Substitutions in a minibinder against a WYL domain-containing protein

The target was an archaeal WYL domain-containing protein, possibly a single domain of it: MVSLTKAEKDKLKEILTKSKDKEAKEIIKKIDNEKKLKYAYYKKDIKAFLRQAFKEKKKVKIRYYSLSSDEIKWRTVSIYQLGSDFIIAYCHLRNEERTFVTDRISQAAILDESYKIPNG

The starting binder was: GGEFELYEEQYTSPFERRAWRRYRRRMRRYERRMRRLFFEAEEVEDQPDAKSGKARKRKRELRRQIRQLDERMREARRNFMEEIERLRRRQQ

Modelled complex:
Amino acid sequence: MVSLTKAEKDKLKEILTKSKDKEAKEIIKKIDNEKKLKYAYYKKDIKAFLRQAFKEKKKVKIRYYSLSSDEIKWRTVSIYQLGSDFIIAYCHLRNEERTFVTDRISQAAILDESYKIPNG
Amino acid sequence: GGEFELYEEQYTSPFERRAWRRYRRRMRRYERRMRRLFFEAEEVEDQPDAKSGKARKRKRELRRQIRQLDERMREARRNFMEEIERLRRRQQ
């Protein structure tokens, strides 16, 4: 996965601002929202963000290492349960519930999007 | 907050250190089992047939075991903390 630099993001927004494509405004908004996210990098802060997101029912963007696939991926999750060293969450990348081991989360950011926990 | 019980140095009385050692032995056994459950759950979740009925049933069972073990670990921690508090009141 390649992250864009500030200069690249600024150039992309310049191009999109000139576009008449109706999706251009939403893409610019996504670029701007990414810049505003506050990321947690240390284990203590990541755990605090997970607790806060669960309390407020806000989605969380996590950088997660999957041991079985040996891959690191960003995932947006809706937390259903907080354990001491794990979470059970709906993974929007896979569209299903998954178990995430907290120690394998290297970064986390709380998103503005809310979610609801299913009743059954 | 949840890591202060990892260091024996916080427990200066012989009674407290014995309680801490018993607690740590029990928690190490639980931690080993939990790591095995996490690994098995991830293996099921990362397989190509992860959304099959068989895989979902297996995942539900593994998650039930993980939740049950996590509750036992939290209870053991609460019991240990209460024991330390009781021992400290006796030593006043």

Nothing was measured: all structures and binding effects were computed predictions.

1. F38R+F39Y+E45L in the binder produced far looser predicted binding than the starting design, the initial reference. Binder F38 had rested against target F86, T99 and V101, and F39 against target L67, while E45 had hydrogen-bonded to target T99. The variant could not be placed reliably, and no single substitution could be blamed.

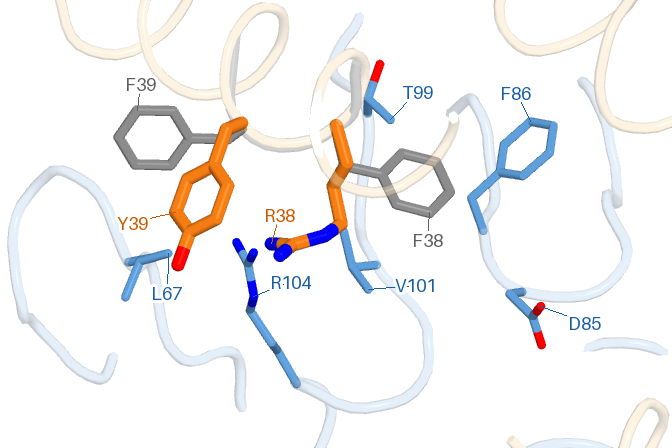
F38R+F39Y overlaid on the earlier pose near target L67, F86, T99 and V101, with old side chains gray, new ones orange and target residues blue. The close-ups each come from a single predicted structure, whose polar contacts are dashed; the discussion ignores those that don't recur across predictions.

2. The complex with the binder bearing E3N+E45Y+R67Y was predicted to be far looser than the reference. Binder E3 had made no lasting contact and R67 had only grazed target Q81. Loss of the hydrogen bonds from binder E45 was thus a plausible cause, although no dependable model of the complex emerged.

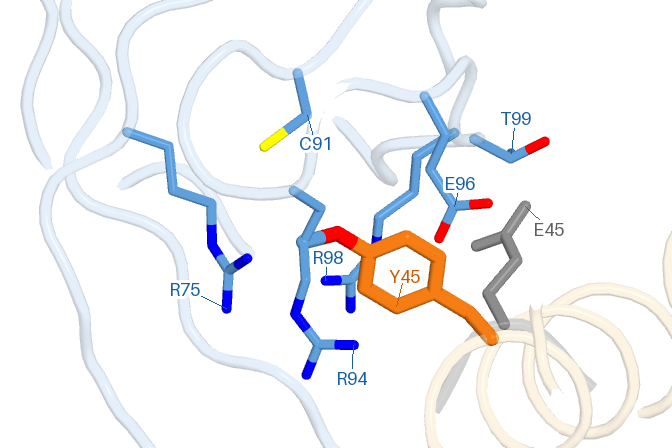
E45Y beside target R94, E96, R98 and T99.

3. E3Q+E43D+I66R seemed to hurt predicted binding severely. Binder E43 had only brushed target S68, whereas I66 had lain against target F86. A charged arginine may have suited that aromatic surface poorly, but the variant's placement was too uncertain to tell.

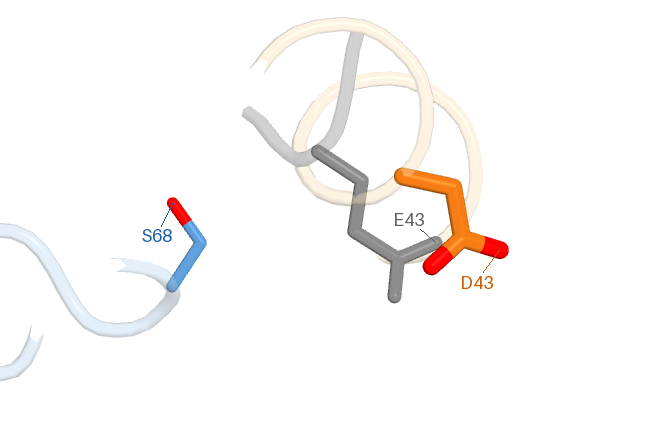
E43D overlaid on the earlier pose near target S68.

4. The outcome of R67F was a large predicted gain in binding. Where the arginine had scarcely reached target Q81, the phenylalanine packed against target Q81, F86 and I88. The ring probably buried this largely nonpolar patch better than a charged side chain could. R67F was carried forward in the new reference.

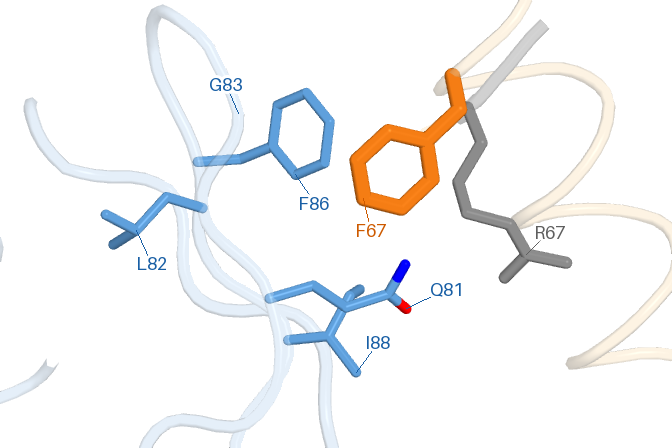
R67F beside target Q81, F86 and I88.

5. Compared with the reference, E45Q+K59L+R63Q produced far looser modelled binding. Binder Q45 kept the hydrogen bonds to target T99, but the salt bridges from binder E45, K59 and R63 to target R98, E96 and E97, respectively, all disappeared. This suggested that charge pairing along that stretch mattered, without showing which pair mattered most.

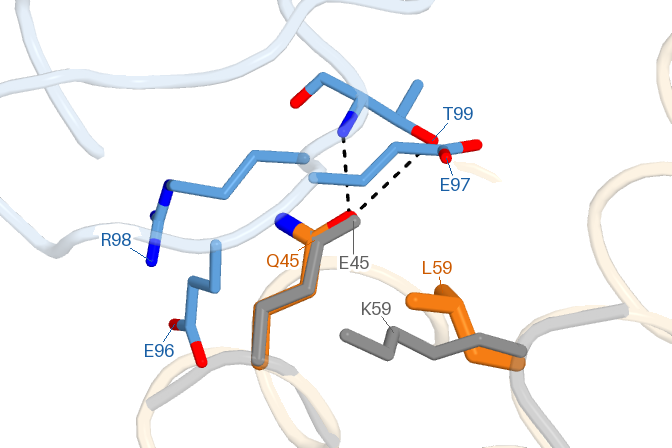
E45Q+K59L beside target E96, E97, R98 and T99.

6. The complex formed with D46Y+K51D+R63L was expected to be much looser than the reference. Binder D46 had paired with target R94 and R98, K51 had lain against target E96, and R63 had paired with target E97. No trustworthy pose was obtained, but removing those pairs and putting an acid near target E96 probably spoiled the charge match.

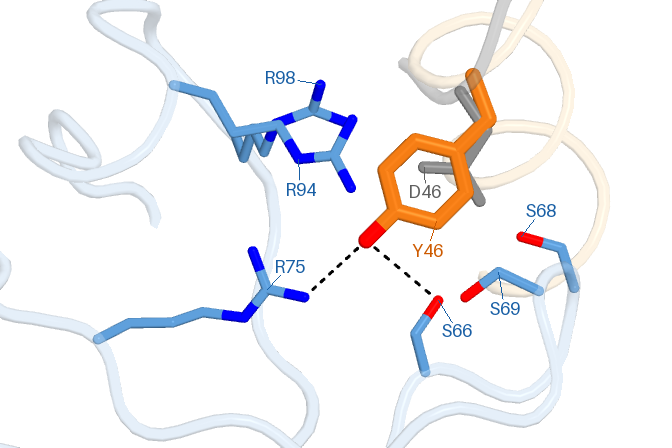
D46Y beside target S68, R94 and R98.

7. W20R+K51R+I66M appeared to help predicted binding. Binder R51 kept the lysine's hydrogen bond to the backbone of target R94, adding another to that of N95 and a salt bridge to E96. Binder M66 retained the contact with target F86 and also reached T99, while binder M34 settled against target F86. Binder position 20 stayed out of contact, so the other substitutions were likelier contributors, though neither was isolated. All three entered the reference alongside R67F.

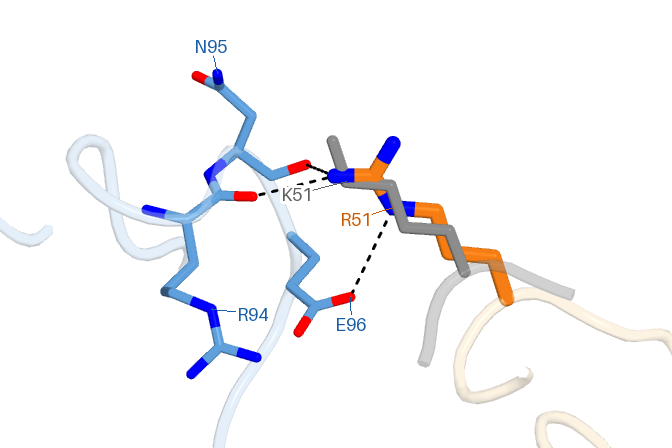
K51R beside target R94, N95 and E96.

8. The outcome of F38A was a predicted loss of binding. The phenylalanine had covered target F86 and V101, whereas alanine only skimmed V101. A methyl group was probably too small to fill this hydrophobic site.

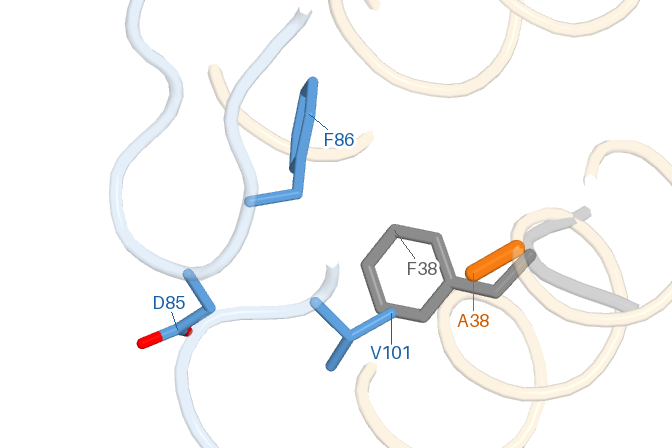
F38A beside target D85, F86 and V101.

9. A41L+E42N+D46E produced far looser computed binding than the reference. Binder E42 had hydrogen-bonded to target L67 and S68 and formed a salt bridge with target R104, and asparagine did neither. Binder E46 kept the aspartate's salt bridges but lost its hydrogen bond to target S68, while binder L41 pressed against target T99. Lost polar contacts or crowding by leucine could have contributed.

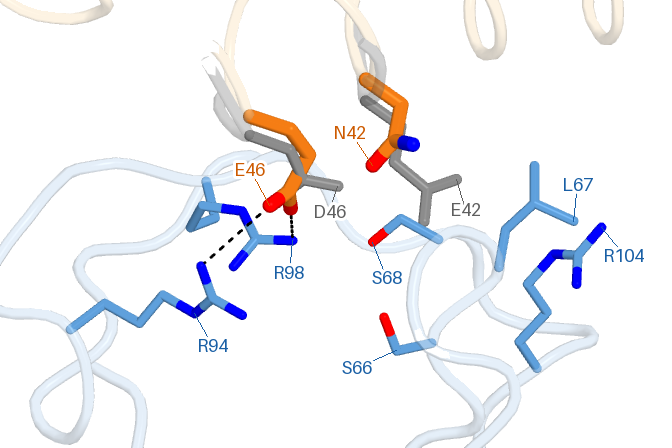
E42N+D46E beside target L67, S68, R94, R98 and R104.

10. The complex with the binder bearing M66Q was predicted to be looser than the reference. Glutamine still met target F86 but no longer T99. Binder M34 also left target F86, and binder R51 lost its hydrogen bonds to the target backbone. As with arginine earlier, a polar group seemed ill suited to this position beside an aromatic ring.

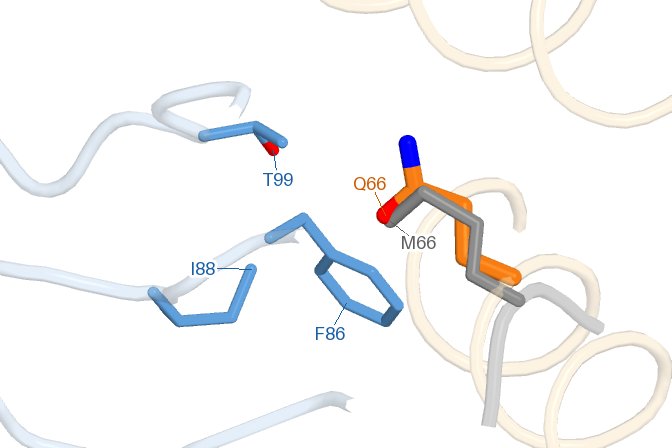
M66Q beside target F86, I88 and T99.

11. G2S+A41V+K57A seemed neutral for predicted binding. Binder positions 2 and 57 made no persistent target contact before or after. Binder V41 met target T99 more fully than alanine had, while binder M66 lost that contact, perhaps an even exchange. The reference was retained.

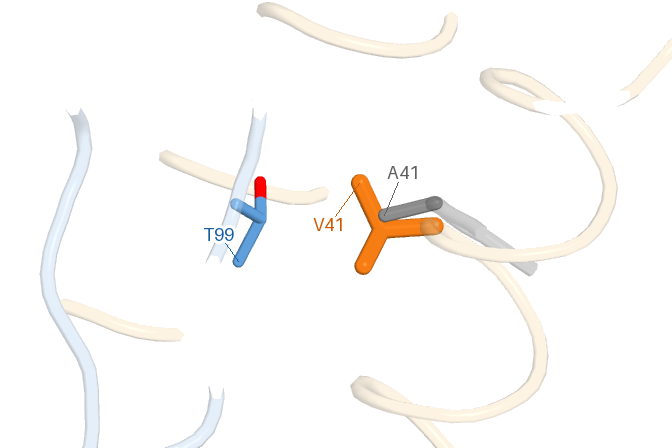
A41V beside target T99.

12. The outcome of E42H was no real change in predicted binding. Histidine gave up the glutamate's bonds to target L67, S68 and R104 and hydrogen-bonded instead to the backbone of target T99. The contacts did not readily explain so small an effect, which cautioned against blaming trial 9 on the loss of binder E42 alone. The reference kept its glutamate.

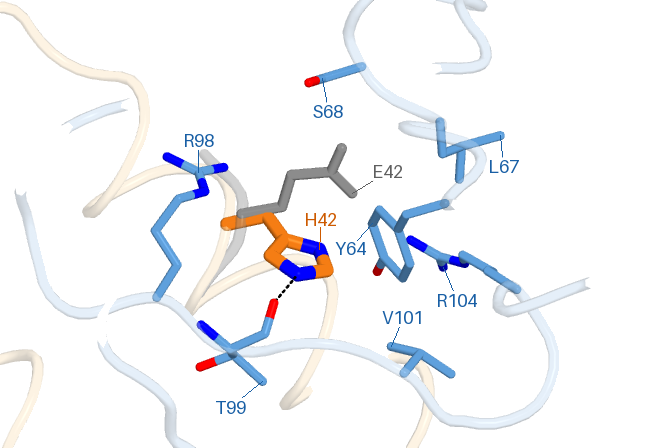
E42H beside target L67, S68, T99 and R104.

13. R17K+F39E+Q68R produced modelled binding about equivalent to the reference and was not adopted. Binder positions 17 and 68 remained out of steady contact, and position 39 only grazed target L67 as either residue. That ring apparently contributed little in this design.

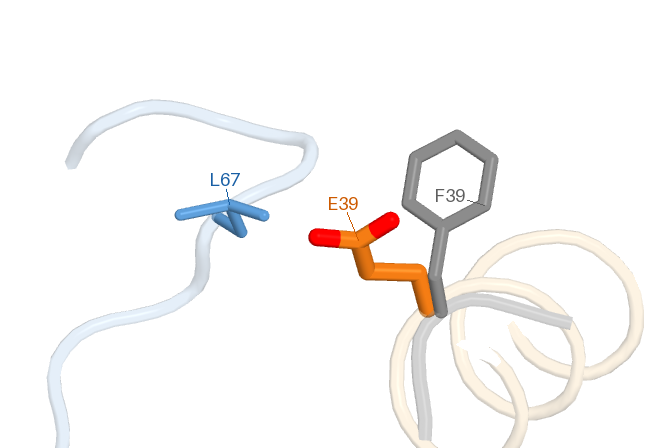
F39E beside target L67.

14. The complex formed with A41L+E45T+R63H was expected to be far looser than the reference. Binder L41 leaned on target T99, but T45 lost the glutamate's hold on target R98 and T99. Binder H63 still touched target I88 but lacked the salt bridge to E97. The shorter side chains at 45 and 63 probably could not reach their polar partners, though the effects were not separated.

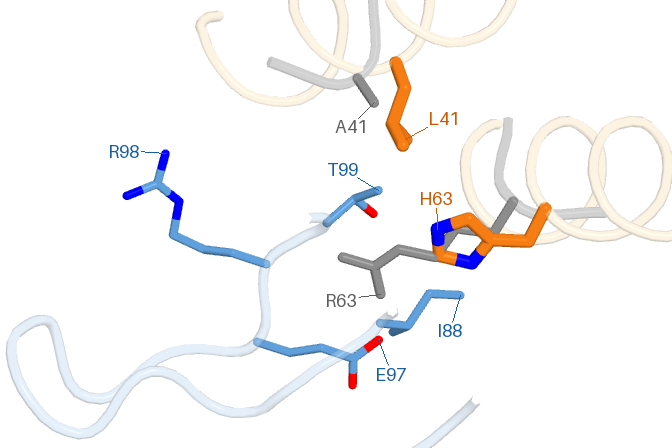
A41L+R63H beside target I88, E97 and T99.

15. E45R appeared to hurt predicted binding. Arginine gained a salt bridge to target E96, but lost the hydrogen bonds to T99 and brought positive charge close to target R98. Binder E42 also lost its bonds to the backbone of target L67 and S68. The new ion pair presumably could not offset the repulsion and lost hydrogen bonds.

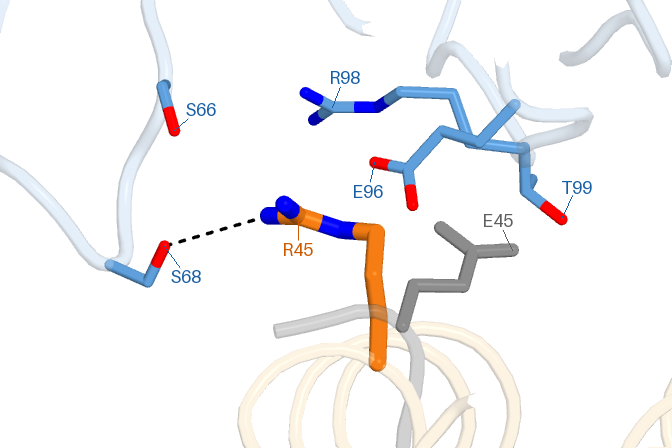
E45R beside target E96, R98 and T99.

16. The outcome of E3A was essentially unchanged computed binding. Neither residue engaged the target steadily, and binder R51 lost its hydrogen bond to target N95 at no evident cost. The reference stood.

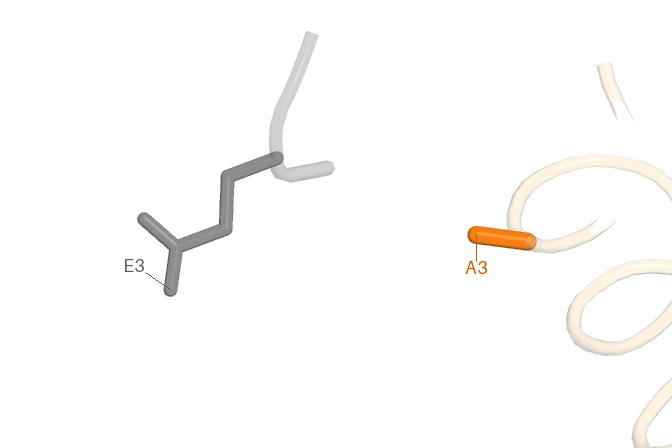
E3A, with the old binder overlaid on the new pose and no target residue near enough to draw.

17. F67L+D70W+R74N produced far looser predicted binding than the reference. Binder F67 had covered target Q81, L82, F86 and I88, and D70 had hydrogen-bonded to target S84, which binder R74 had only brushed. The variant's position was unresolved, but losing the ring at 67 and replacing a small hydrogen-bond acceptor with bulky tryptophan were both plausible causes.

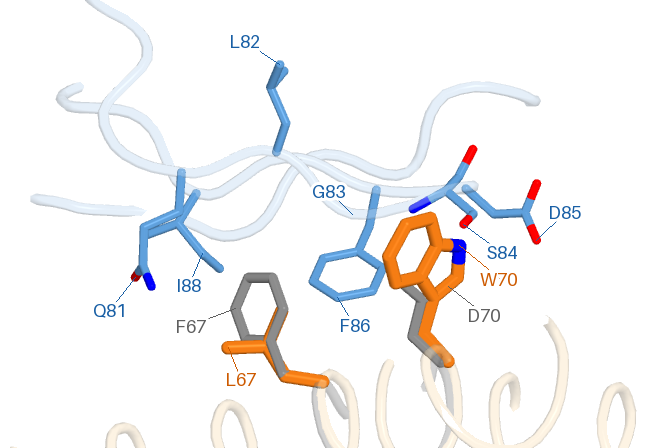
F67L+D70W overlaid on the earlier pose near target Q81, L82, S84, F86 and I88.

The best design came from trial 7 and carried W20R+K51R+I66M+R67F. It had a confidently modelled interface and was predicted to bind far better than the start.

Its sequence was: GGEFELYEEQYTSPFERRARRRYRRRMRRYERRMRRLFFEAEEVEDQPDARSGKARKRKRELRRQMFQLDERMREARRNFMEEIERLRRRQQ

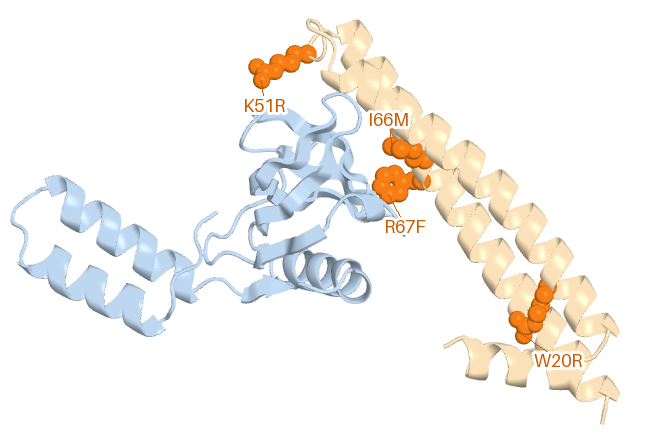
The final complex, with the target pale blue, the binder pale orange and side chains that differ from the start as orange spheres.

The predictions favored hydrophobic cover around target F86, supplied by phenylalanines at binder positions 38 and 67 and a nonpolar side chain such as methionine at 66. Single substitutions supported each choice, with alanine at 38, glutamine at 66 and arginine at 67 all faring worse.

Beside that patch, they favored matched charges and hydrogen bonds. Binder E45, facing target R98 and T99, had the best support: every variant replacing it fared worse, although only E45R was tested alone. Evidence from combined substitutions also favored binder D46 against target R94 and R98, R51 against target E96, R63 against target E97, and D70 against target S84. Binder position 42 tolerated histidine, 41 valine and 39 glutamate, and positions away from the interface seemed to matter little. The changes to avoid, by these predictions, were shrinking the side chains of the hydrophobic patch or making them polar, and stripping or reversing the charges at binder positions 45, 46, 51 and 63.